Researcher: The target is TsaE, a tRNA threonylcarbamoyladenosine biosynthesis protein. The site spans loops, helices and strands, mixing charged and hydrophobic side chains, and the binder is an antibody Fv.

Target sequence: MLLGERLRPGDVVLLTGELGAGKTTFVRGVAQGTGSSAPVASPTFQLVRVYPGRVQLAHVDLYRIENTSELRELGLEELAEQGAVVVEWGDRLEVDGAARIEIDHLGGDRRLIRTTRDLDH

Starting design: VH: QVQLVQSGAEVKKPGSSVKVSCKASGGTSNSNTISWVRQAPGQGLEWMGWINLISGKSNYAQKFQGRVIITADESSNTAYMELNSLKSEDTAVYYCAKHERLYDPSNPNRSVNVLAIWGQGTMVTVSS VL: DIVLTQTPLSLPVSLGDQASISCRSSQSSSDKWLANLLHWYLQKPGQSPKLLIYKVSNRASGVPDRFSGSGSGTDFTLKISRVEAEDLGVYFCSQLGFRGRTTFGAGTKLELK

Modeller: All structures and binding effects here are predicted by computation; none is measured in a laboratory. HC and LC mark the binder's heavy and light chains, and numbering runs sequentially along each chain.

Researcher: What does the first step, HC Ser31→Thr / LC Asp31→Glu / LC Leu96→Pro, do?

Modeller: Predicted affinity increases, and this becomes the working design. HC Thr31 rests against target Glu18 and LC Glu31 against target Leu71, which their smaller predecessors only graze. LC Pro96 keeps the backbone hydrogen bond to target Arg92 and adds packing there. A closer fit probably helps, but no single replacement can take the credit.

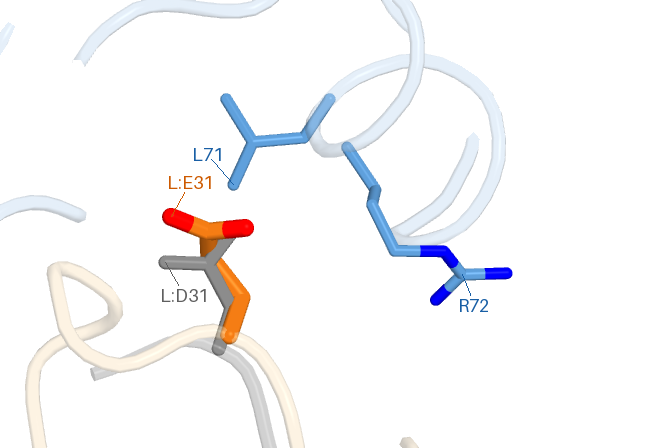
LC Asp31→Glu, with the old side chain gray, the new one orange, and target Leu71 and Arg72 blue. Only one of the repeated predictions is pictured each time, with dashes for its possible hydrogen bonds; the description keeps to bonds found in a majority of the models.

Researcher: And HC Ser58→Asp?

Modeller: Predicted affinity is essentially unchanged, so serine stays. Either residue merely brushes target Tyr63, and the added charge finds no partner.

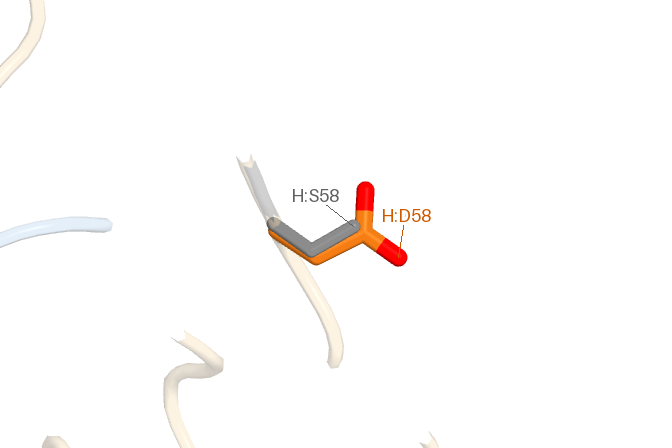
HC Ser58→Asp, with no target residue near enough to be drawn.

Researcher: What about LC Trp33→Leu / LC Pro96→Leu / LC Gly100→Leu?

Modeller: That is computed to be strongly unfavorable and is dropped. In the working design, LC Trp33 lies among target Val12, Leu76, Glu77, Ala80, Leu93 and Val95. Leucine may be too small for this mostly hydrophobic patch, but the variant cannot be placed reliably on the target, so its contacts and the cause are unknown.

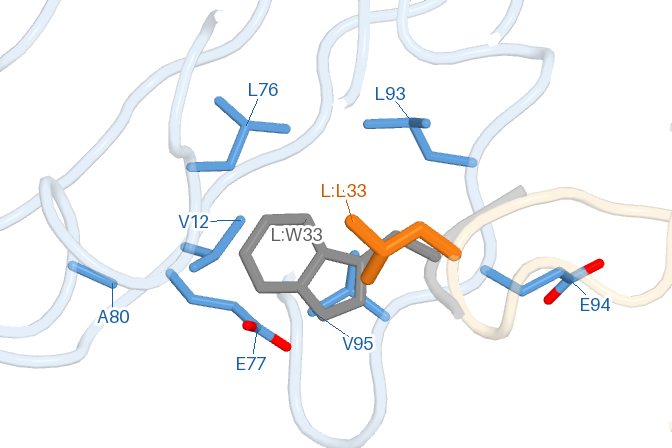
LC Trp33→Leu among target Val12, Leu76, Ala80, Leu93 and Val95.

Researcher: How does LC Pro96→Val fare?

Modeller: It is computed to be about neutral, and proline is retained. Valine gives up the backbone hydrogen bond and close packing with target Arg92, which suggests that neither is essential from this position.

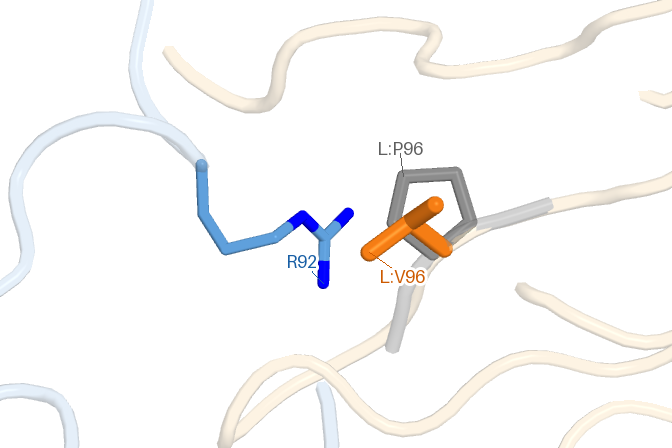
LC Pro96→Val beside target Arg92.

Researcher: What happens with LC Gly100→Trp, also in CDR-L3?

Modeller: Predicted affinity increases, so tryptophan joins the working design. Glycine hardly reaches the target, whereas tryptophan lies against target Gly17, Glu18, Trp89 and Asp91 and hydrogen-bonds to that aspartate. Its broad ring, with a polar NH, seems to suit this partly aromatic, partly acidic space.

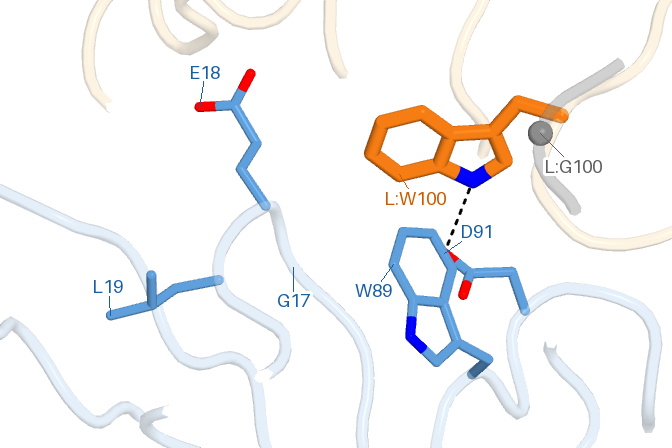
LC Gly100→Trp with target Gly17, Glu18, Leu19, Trp89 and Asp91.

Researcher: And LC Leu37→Tyr, in CDR-L1?

Modeller: Predicted affinity decreases, and leucine stays. Tyrosine still leans on target Arg92 and adds a hydrogen bond to the backbone of target Asp91, but HC Arg110 loses its own bond to that backbone. The bulkier residue may simply displace an existing interaction.

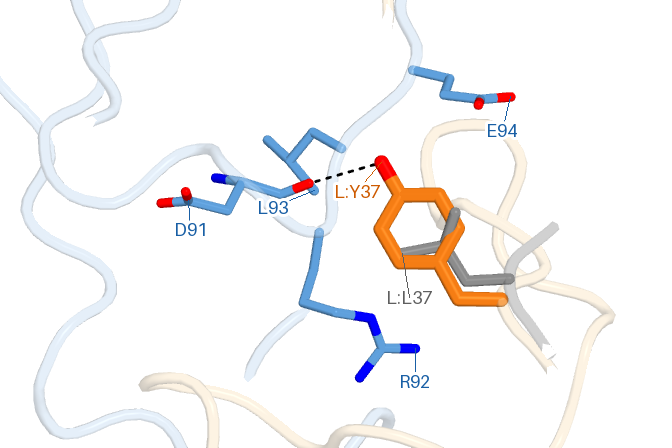
LC Leu37→Tyr near target Asp91, Arg92, Leu93 and Glu94.

Researcher: What comes of HC Lys57→Glu / LC Arg99→Val?

Modeller: The pair is computed to be favorable and is carried forward. LC Val99 keeps arginine's packing against target Tyr63 and Trp89, without its bond to the Tyr63 backbone or its salt bridge to target Glu66. HC Glu57 largely lets go of those same rings, while HC Ser58 gains a backbone hydrogen bond to target Tyr63. A compact nonpolar residue may suit this aromatic surface, though the contacts, mostly losses, do not fully explain the gain.

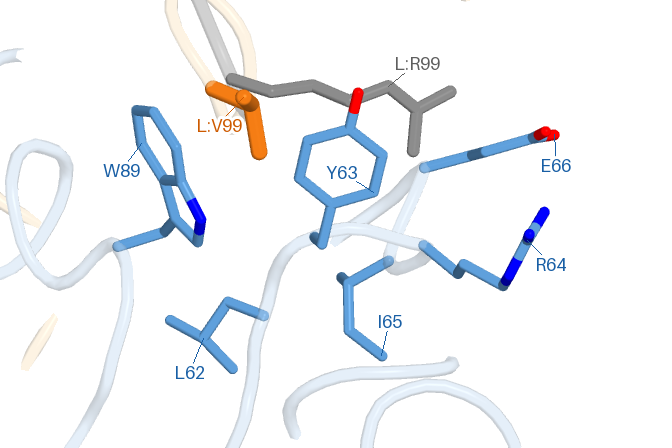
LC Arg99→Val with target Tyr63, Glu66, Trp89 and their neighbors.

Researcher: What about HC Tyr103→Asn / LC Phe98→Val?

Modeller: Predicted affinity decreases sharply, so neither is kept. In CDR-H3, HC Tyr103 hydrogen-bonds to target Glu102 and Arg114, while asparagine makes no lasting contact. LC Val98 still meets target Leu62 and Ile65 but lacks phenylalanine's reach to target Glu66, Asn67, Leu71 and Arg92. Either shortening could be responsible, or both.

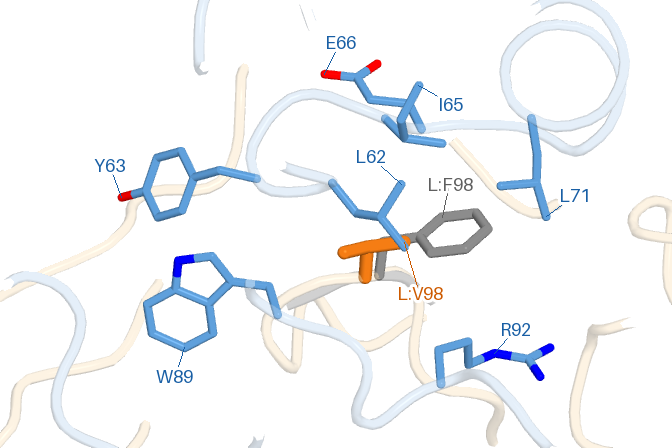
LC Phe98→Val with target Leu62, Ile65, Glu66, Leu71 and Arg92.

Researcher: How does HC Asn107→Leu / LC Trp33→Asn compare?

Modeller: It is computed to be highly unfavorable, and the working design stands. HC Asn107 has only a faint contact with target Glu94 to lose. LC Asn33 preserves the backbone-to-backbone bond with that glutamate, but of tryptophan's packing partners only target Val95 remains. Uncovering the hydrophobic patch is the likelier cause, although this step does not isolate it.

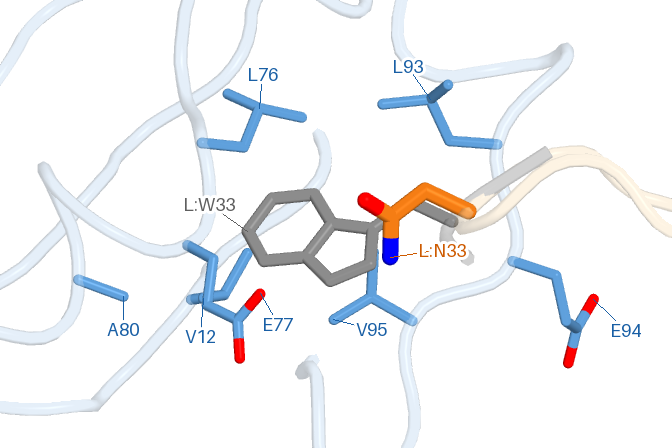
LC Trp33→Asn with target Val12, Leu76, Leu93, Glu94 and Val95.

Researcher: And HC Thr31→Ile / LC Phe98→Leu?

Modeller: Predicted affinity decreases, and both are set aside. HC Ile31 loosens the contact with target Glu18. LC Leu98 holds target Leu62, Ile65 and Arg92 but misses target Glu66, Asn67 and Leu71. As with valine, an aliphatic side chain seems to cover this surface less well than the ring, though the HC replacement may contribute.

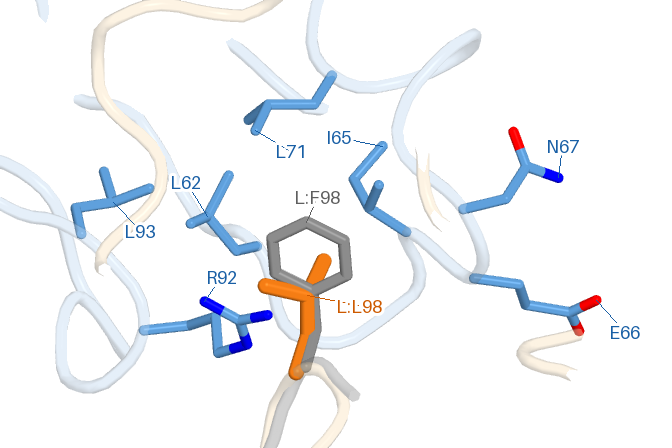
LC Phe98→Leu with target Leu62, Ile65, Asn67, Leu71 and Arg92.

Researcher: What does HC Asn109→Asp / LC Val99→Gln give?

Modeller: A large decrease in predicted affinity, so the pair is discarded. HC Asp109 keeps its contacts with target Thr116 and Arg117 and adds a salt bridge to the latter. LC Gln99 bonds to the backbone of target Tyr63 but leaves target Trp89, which both valine and arginine reach in the working designs. That loss, with backbone bonds lost by HC Thr33 and HC Ser58, may outweigh the new polar contacts.

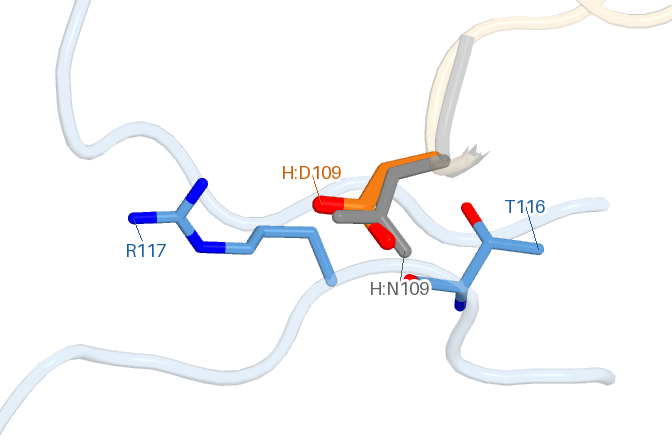
HC Asn109→Asp beside target Thr116 and Arg117.

Researcher: And HC Asn109→Asp / LC Lys32→Tyr?

Modeller: Predicted affinity holds roughly level, and neither is adopted. HC Asp109 again pairs with target Arg117. LC Tyr32 trades lysine's salt bridge with target Glu77 for packing against target Leu71 and Arg72 and bonds to the target backbone. This points toward LC Gln99 as the previous step's problem, unless tyrosine is masking a cost of aspartate.

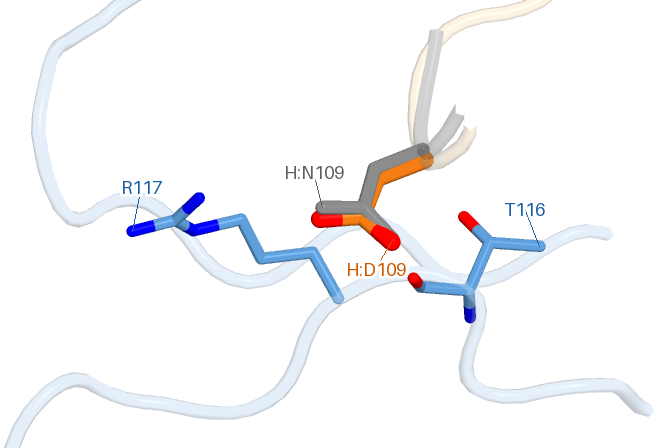
HC Asn109→Asp in this variant, with target Thr116 and Arg117.

Researcher: What is the effect of HC Arg110→Thr / LC Glu31→Asp?

Modeller: There is no appreciable change in predicted affinity, so the working design remains. Threonine loses the bond to the backbone of target Asp91 and the salt bridge to target Glu94, but also removes a positive charge beside target Arg100. LC Asp31 slips off target Leu71, while LC Lys55 picks up a salt bridge to target Glu94. Gains and losses plausibly cancel.

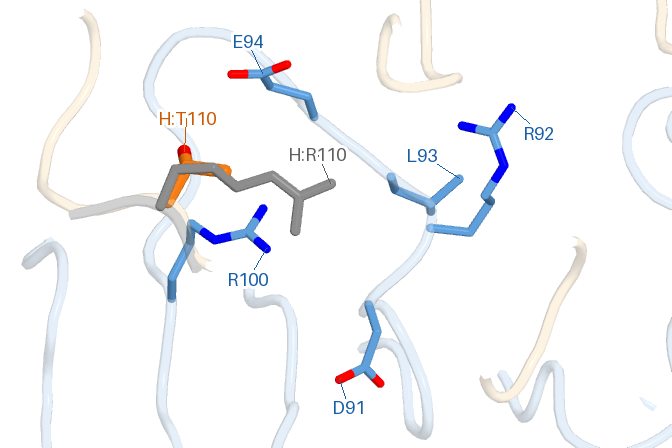
HC Arg110→Thr near target Asp91, Glu94 and Arg100.

Researcher: How about HC Asn30→Val / HC Asn109→Ser / HC Arg110→Tyr?

Modeller: Together they are computed to be favorable, and all are kept. HC Val30, in CDR-H1, settles against target Asp104 and Leu106, whereas asparagine only skims target Glu18. HC Ser109 preserves the contacts with target Thr116 and Arg117. HC Tyr110 retains the bond to the backbone of target Asp91 and lies against target Glu94 and Arg100. It may avoid arginine's repulsion while supplying the reach threonine lacks, but its share cannot be separated.

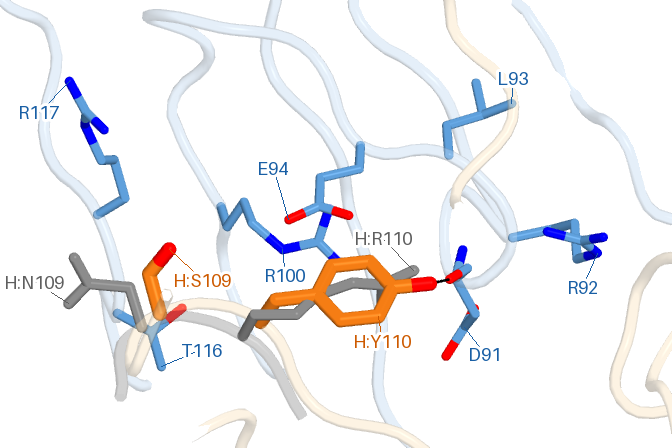
HC Arg110→Tyr / HC Asn109→Ser with target Asp91, Glu94, Arg100, Thr116 and Arg117.

Researcher: Which design is best overall?

Modeller: The one from that last step. Its predicted affinity is far above the starting design's, and its interface is modelled with confidence. It carries HC Asn30→Val / HC Ser31→Thr / HC Lys57→Glu / HC Asn109→Ser / HC Arg110→Tyr / LC Asp31→Glu / LC Leu96→Pro / LC Arg99→Val / LC Gly100→Trp.

Final design: VH: QVQLVQSGAEVKKPGSSVKVSCKASGGTSVTNTISWVRQAPGQGLEWMGWINLISGESNYAQKFQGRVIITADESSNTAYMELNSLKSEDTAVYYCAKHERLYDPSNPSYSVNVLAIWGQGTMVTVSS VL: DIVLTQTPLSLPVSLGDQASISCRSSQSSSEKWLANLLHWYLQKPGQSPKLLIYKVSNRASGVPDRFSGSGSGTDFTLKISRVEAEDLGVYFCSQPGFVWRTTFGAGTKLELK

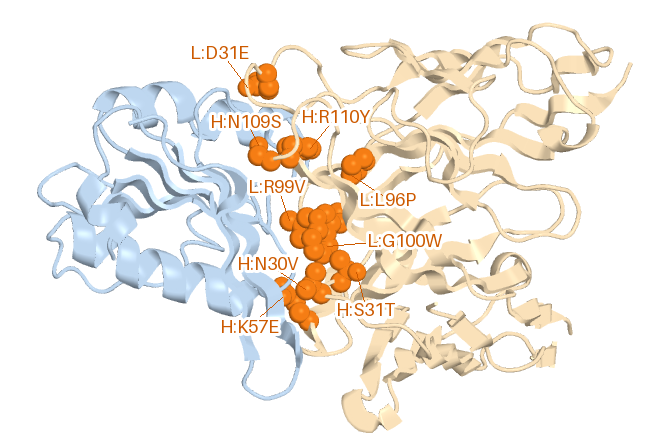
The final complex, with the target pale blue, the binder pale orange and side chains that differ from the start as orange spheres.

Researcher: So what does this target want from a binder?

Modeller: The predictions favor large aromatics on the light chain: LC Trp33 on the patch around target Leu76 and Leu93, LC Phe98 across target Ile65, Leu71 and Arg92, and LC Trp100 beside target Trp89 and Asp91. Only the last is supported by a lone replacement. They also favor compact nonpolar residues at LC 37, against target Arg92, and probably at LC 99, against target Tyr63 and Trp89.

On the heavy chain, the favored design is more polar. CDR-H1 hydrogen-bonds to target Glu18, HC Arg101 pairs with target Glu102 and Asp104, and HC Tyr103 bonds to target Glu102 and Arg114. Uncharged HC Tyr110 sits beside target Arg100, and HC Val30 adds packing at target Leu106.

The predictions argue against shrinking LC Trp33, LC Phe98 or possibly HC Tyr103, and against tyrosine at LC 37 or, less certainly, glutamine at LC 99. They give little reason to add a hydrogen bond or salt bridge at the expense of contacts already in place.